Designing a minibinder against a Stage 0 sporulation protein A homolog

The target is the Stage 0 sporulation protein A homolog from Desulfosporosinus.

Target sequence: MSEYILVVDDQFSVRLFIQNALEQFGYEVKAVASGSECLCLATSLHRPSLILLDQNMPGMTGLQVLAQMAQDDQAKNIPVIMISGEEDLEASARSLGVCEILSKPLDLDHFLKTVRATLEKGTAKS

Starting binder sequence: MSESKKLILYLLEKNKDYIDGLIIEPEGGKGIKVEISLKMPLSDKDKEVIKNKIKKAKKKIYKTDSIEEKYQTIAMLIVEILVFLKKKQ

Structure prediction before any mutation:
């Protein structure tokens, strides 16, 4: 099965922006609007190799998604980059094993470098 | 070439059915001229929505000194216009 990056953000324009930014470099990308959809894929047999997770979503926040992933033996090993726009709960995200935290507004050069570096660590070490 | 400029070019190539072209020119001081040519005919109401999206992007670009951030703002503008146009289909 092909590896893919999962983008989780409730704003369709943001999902499409990130998806196109990654796809131009040949990454396979899936994009979902909610934390529950994220958890469904993260606990499935065809798990993403990386999750780009927005903190500020209605219903289930990024931190709540991370906390639930931490309770699943397979999902807890998926690298996560969290994206947040304001005063972050950085200590909480780090305690739940997030790989990196990126601030909004995204710097696209920094964002792409961070994605690349995180995927290389995840595939090489595991 | 900046990553945002690459993304703009990618979006324009991929979406030729919606967007004919894009003109970005300096316009006195920190100002810019942004013109977007669309293949899809639009009502006056829908044209106004797109004009407002462009206006917001121009304000953001005016406040920004970084060329990379200016290109990133334009890339997001293109995405927002595409989202709007695709909902009209």
């Amino acid at each position: 099965m092909s590896e893919y990056i999962l983008v989780v953000d409730d704003q369709f324009s943001v999902r499409l922006f990130i998806q196109n930014a990654l796809e131009q470099f040949g990454y396979e990308v899936k994009a979902v609007a909610s934390g529950s959809e994220c958890l469904c894929l993260a606990t499935s047999l065809h798990r993403p190799s990386l999750i780009l997770l927005d903190q500020n979503m209605p219903g289930m926040t990024g931190l709540q998604v991370l906390a639930q992933m931490a309770q699943d033996d397979q999902a807890k090993n998926i690298p996560v980059i969290m994206i947040s726009g304001e005063e972050d709960l950085e200590a909480s995200a780090r305690s739940l094993g997030v790989c990196e935290i990126l601030s909004k507004p995204l710097d696209l050069d920094h964002f792409l470098k961070t994605v690349r570096a995180t995927l290389e660590k995840g595939t090489a070490k595991s | 070439m900046s990553e945002s400029k690459k993304l703009i070019l990618y979006l324009l190539e991929k979406n030729k059915d919606y967007i004919d072209g894009l003109i970005i020119e300096p316009e006195g001081g920190k100002g810019i001229k942004v013109e977007i040519s669309l293949k899809m005919p639009l009502s006056d109401k829908d044209k106004e929505v797109i004009k407002n999206k462009i206006k917001k992007a121009k304000k953001k670009i005016y406040k920004t000194d970084s060329i990379e951030e200016k290109y990133q703002t334009i890339a997001m503008l293109i995405v927002e216009i595409l989202v709007f146009l695709k909902k009209k289909q």

Every structure and binding outcome here is predicted by computation, and none is measured.

Q: The starting binder is our first reference, the design to beat. If its L7→Q change were made, would binding suffer?

A: Yes, predicted binding suffers. L7, on the binder's first helix, rests against target F17, N20, A21 and L108. With glutamine there, the binder cannot be placed reliably, probably because a polar amide suits this largely greasy patch poorly.

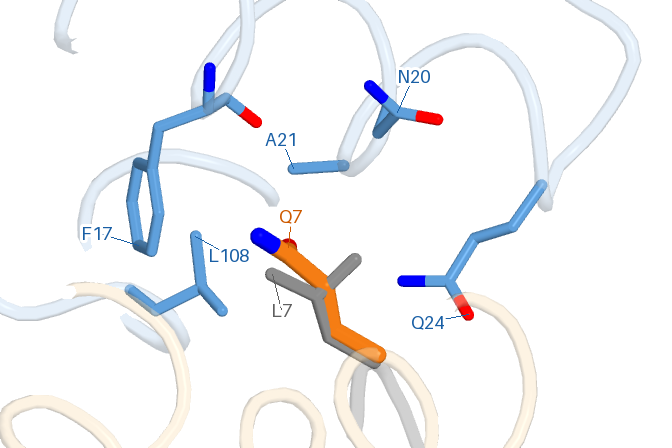
Binder L7→Q laid onto the reference pose, with the old side chain gray, the new one orange, and target F17, N20, A21, Q24 and L108 blue. Throughout, dashed lines are the polar contacts of just the one model drawn; the discussion ignores those that don't recur across predictions.

Q: Would the V83→L variant bind better or worse than the reference?

A: Worse, by prediction. V83, on the binder's third helix, touches target F12 and S13, while the leucine variant finds no convincing arrangement. Both side chains are hydrophobic, so size or shape is the likely problem.

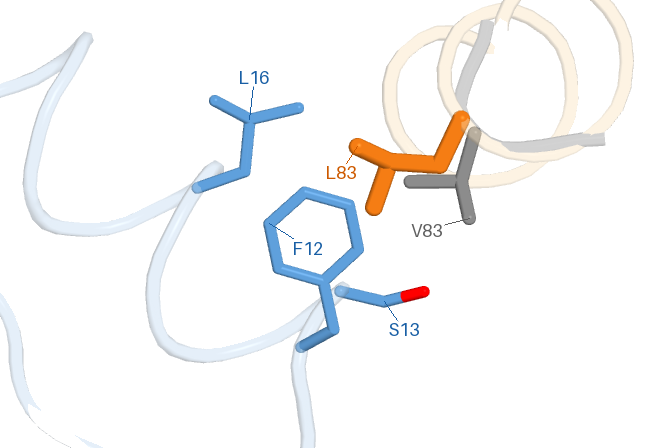
Binder V83→L overlaid on the reference pose, with target F12, S13 and L16.

Q: Should L7→F be avoided in the binder?

A: Not necessarily; it is predicted to be neutral. Phenylalanine keeps leucine's target partners, although binder Q72 stops touching target F17. The site seems to accept a larger hydrophobic group without rewarding it, and the reference keeps L7.

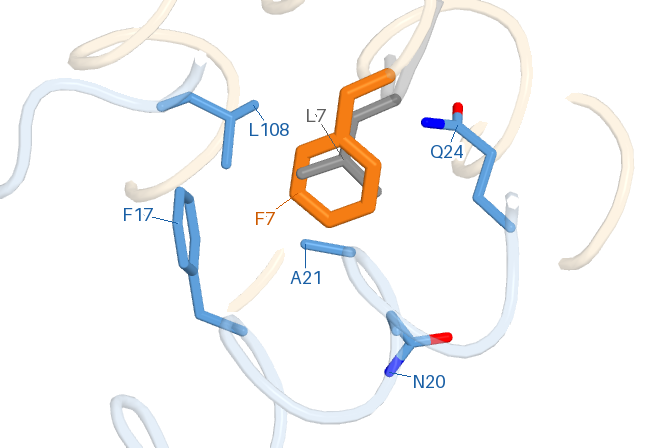
Binder L7→F beside target F17, N20, A21, Q24 and L108.

Q: Do you think E3→P pushes the binder's affinity up or down?

A: Up, and the predicted gain is large. E3, near the start of the binder's first helix, lies against target L108, D109 and L112, putting its negative charge near that of D109. Proline keeps the L108 and D109 contacts, and binder L7 now also reaches target Q24. Relief of charge repulsion is a plausible cause, and proline is often comfortable in a helix's first turn. This variant becomes the reference.

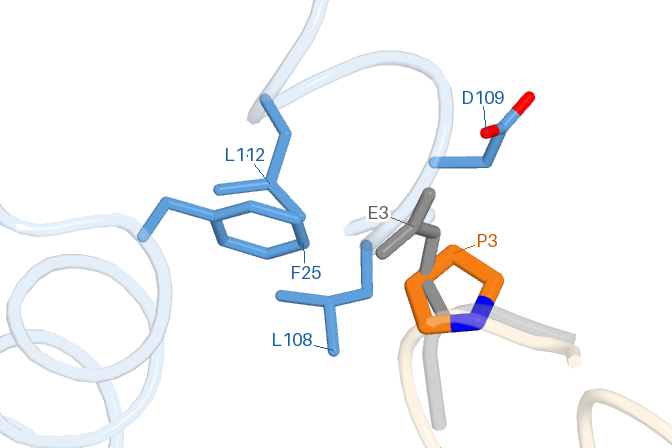
Binder E3→P with target F25, L108, D109 and L112.

Q: Were this new binder to carry L7→Q, how would it fare?

A: Likely far worse than the reference. Leucine now contacts target F17, N20, A21, Q24 and L108, and its backbone hydrogen bonds to Q24. Glutamine again leaves no dependable complex, suggesting that P3 cannot make up for lost hydrophobic packing here.

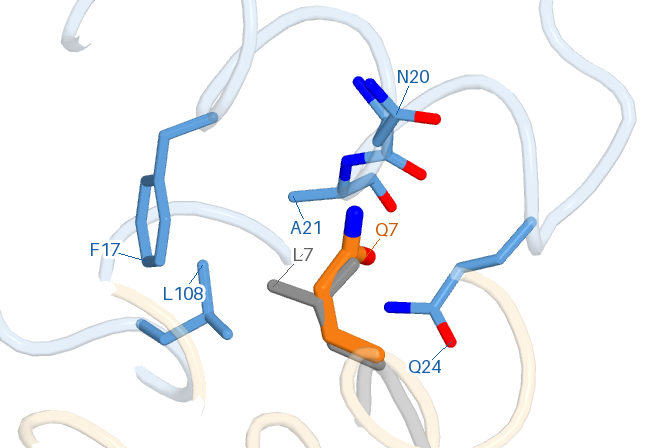
Binder L7→Q placed on the reference pose, among target F17, N20, A21, Q24 and L108.

Q: Assuming the S4→I variant were built, would it beat the reference?

A: Probably not; it is predicted to fall far short. Binder S4 only grazes target L108. Isoleucine settles against target F17 and L108, and binder A75 also gains contact with F17. These added contacts do not explain the loss.

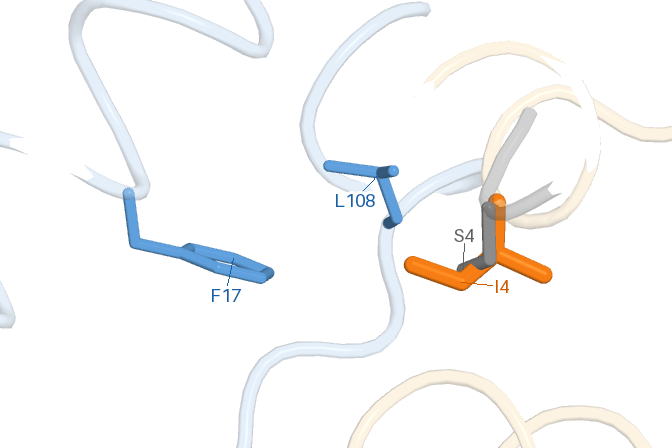
Binder S4→I near target F17 and L108.

Q: If K14→I were made in the binder, would binding suffer?

A: Yes, it is expected to. K14, on the first helix, hydrogen bonds to target N20 and forms a salt bridge with target E23. Isoleucine can do neither and merely brushes N20, which probably accounts for the decline.

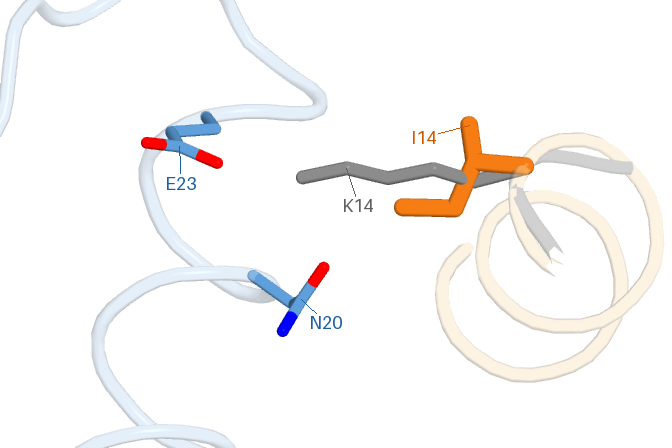
Binder K14→I with target N20 and E23.

Q: Would the Y10→K variant bind better or worse than the reference?

A: Far worse, in the prediction. Y10, on the binder's first helix, lies across target N20, E23 and Q24. Lysine could in principle pair with E23, yet no trustworthy complex emerges. The broad ring may matter more than a complementary charge.

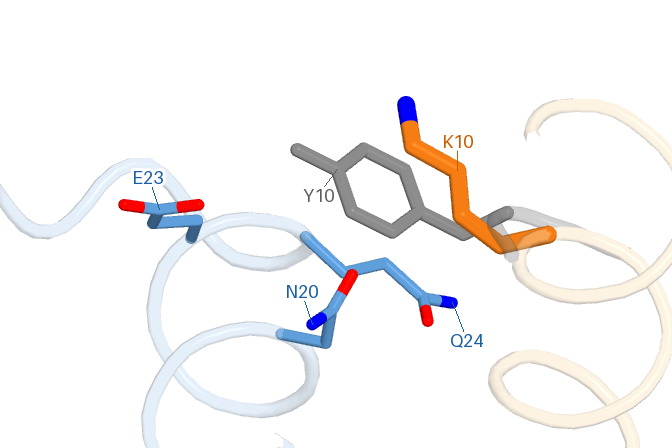
Binder Y10→K beside target N20, E23 and Q24.

Q: Should Y10→S be avoided in the binder?

A: Yes, predicted binding drops steeply. Serine retains a hydroxyl but lacks the ring that covers target N20, E23 and Q24, and the binder's placement becomes uncertain. Even this polar surface appears to need a substantial side chain lying against it.

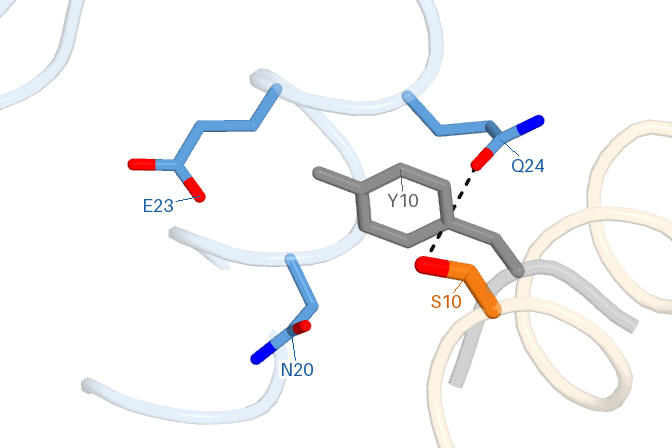
Binder Y10→S beside target N20, E23 and Q24.

Q: Which way does M76→K push the binder's affinity?

A: Down, by a wide predicted margin. M76, on the binder's third helix, leans on target F17, whereas lysine yields no well-defined complex. Burying a charge beside that hydrophobic ring is probably costly.

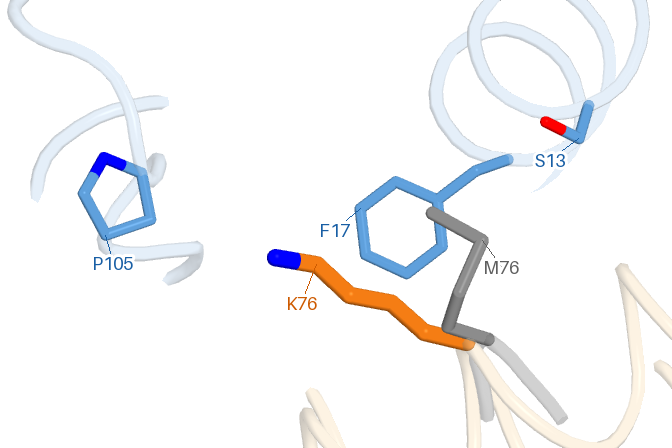
Binder M76→K with target S13, F17 and P105.

Q: Were the binder to carry K87→E, how would it fare against the target?

A: Likely better than the reference. Neither lysine nor glutamate at this third-helix position makes lasting contact with the target, so the contacts offer no explanation. E87 joins P3 in the new reference.

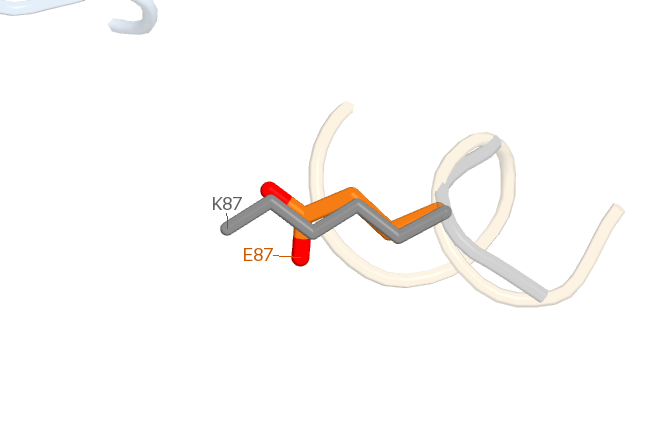
Binder K87→E, with no target residue close enough to draw.

Q: Assuming a variant with both K6→R and M76→F were built, would it beat the reference?

A: Most likely, yes. On the binder's first helix, K6 touches target F25; arginine keeps that contact, rests against target Q24, and hydrogen bonds to both its side chain and backbone. At binder position 76, phenylalanine extends the contact from target F17 to S13 and V14 as well, while binder V83 loses touch with S13. Either the hydrogen bonds or the broader packing could help, but this trial cannot separate them. Both changes enter the reference.

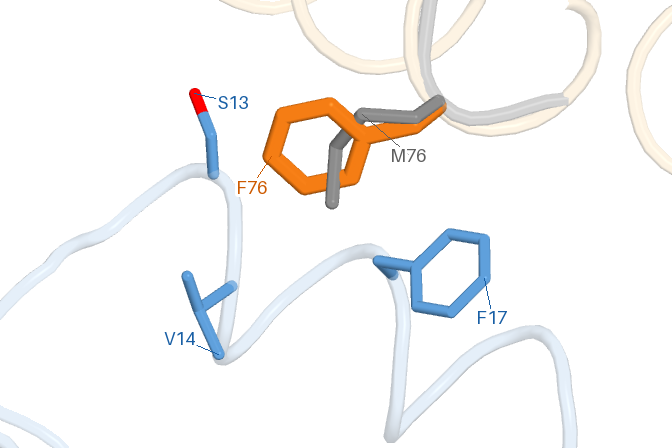
Binder M76→F with target S13, V14 and F17.

Q: If Y71→L were made in the binder, would binding suffer?

A: No, it is predicted to hold steady. Neither residue at this third-helix position consistently touches the target, which fits the neutral result. The reference keeps Y71.

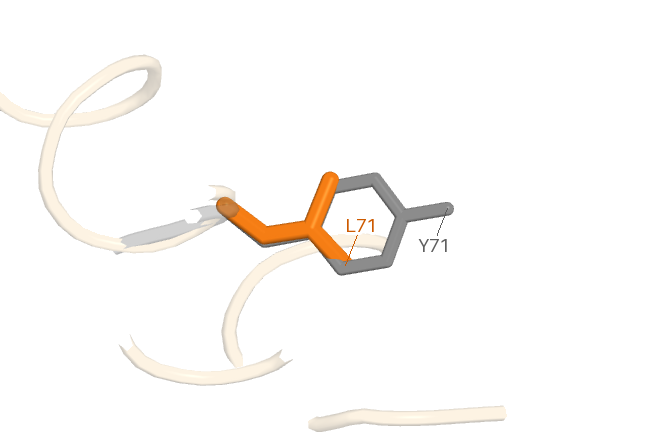
Binder Y71→L, with no target residue near enough to show.

Q: Would a variant with K14→R and F76→V bind better or worse than the reference?

A: Far worse, as modelled. Arginine loses lysine's hydrogen bond to target N20 and salt bridge with target E23, despite having the same charge. Valine keeps target F17 but no longer reaches S13 or V14, though binder V83 regains S13. Either change, or both, could be responsible.

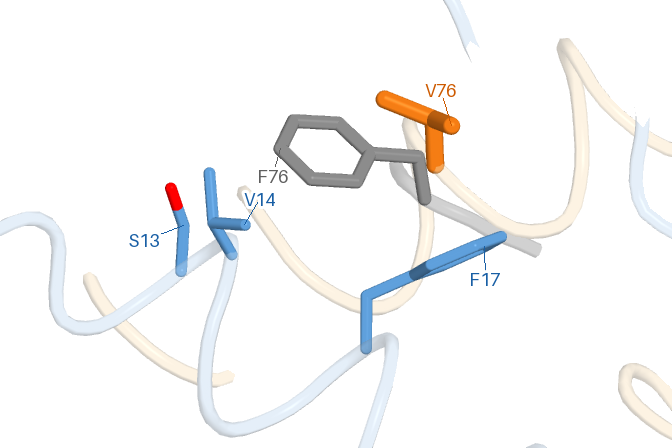
Binder F76→V with target S13, V14 and F17.

Q: With R6, F76 and E87 now in the binder, should Y10→S be avoided?

A: Yes, computed binding falls sharply. Where tyrosine spans target N20, E23 and Q24, serine only skims Q24. Binder R6 also loses its hydrogen bond to the Q24 backbone, and binder K14 its bond to N20. The ring may help hold its neighbours in position.

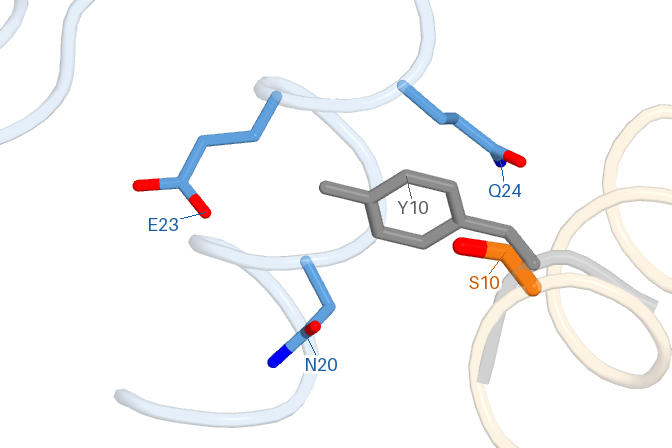
Binder Y10→S near target N20, E23 and Q24.

Q: Would you expect L7→K to move the binder's affinity up or down?

A: Down, with a large predicted loss. Leucine sits among target F17, N20, A21 and Q24, and with lysine the binder has no reliable placement. As with glutamine, a polar tip seems ill suited to this spot.

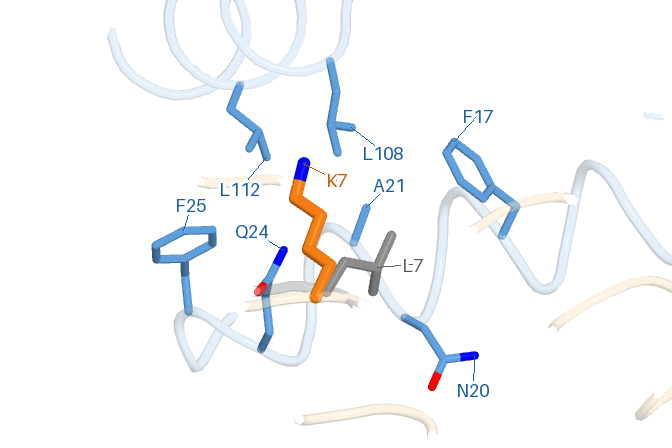
Binder L7→K laid onto the reference pose, with target residues including F17, N20, A21 and Q24.

The best design overall carries E3→P, K6→R, M76→F and K87→E. It is predicted to bind far better than the starting binder, with a confidently modelled interface.

Final sequence: MSPSKRLILYLLEKNKDYIDGLIIEPEGGKGIKVEISLKMPLSDKDKEVIKNKIKKAKKKIYKTDSIEEKYQTIAFLIVEILVFLKEKQ

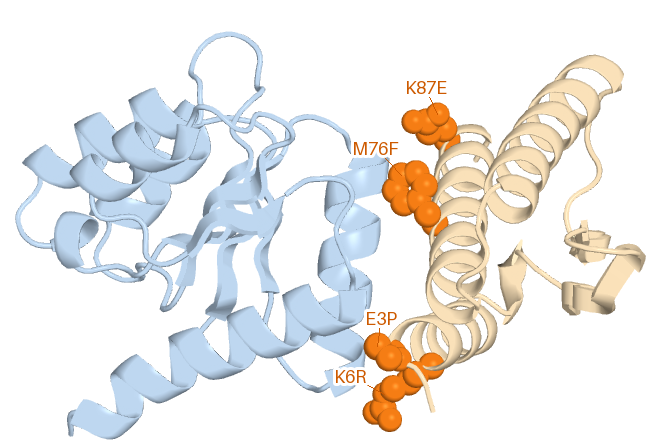
The whole final complex, with the target pale blue, the binder pale orange, and side chains that differ from the start as orange spheres.

Against this target, the predictions favor hydrophobic cover around its F17, supplied by the binder's first and third helices. Binder position 7 wants leucine or phenylalanine. Position 76 accepts methionine or phenylalanine, with the latter favored when introduced together with R6. Binder V79 adds contact with target S13, L16 and F17, and binder Q72 hydrogen bonds to the backbone of target L106 and L108, though no trial varies either. At binder position 83, valine is preferred to leucine.

Along target N20, E23 and Q24, the predictions favor the binder's Y10 ring, flanked by hydrogen bonding from R6 and K14. Near target D109, they prefer uncharged proline to glutamate at binder position 3. Binder E87 also helps, for reasons that remain unclear.

The binder changes they disfavor are glutamine or lysine at 7, lysine at 76, lysine or serine at 10, isoleucine at 4 or 14, and arginine at 14 combined with valine at 76.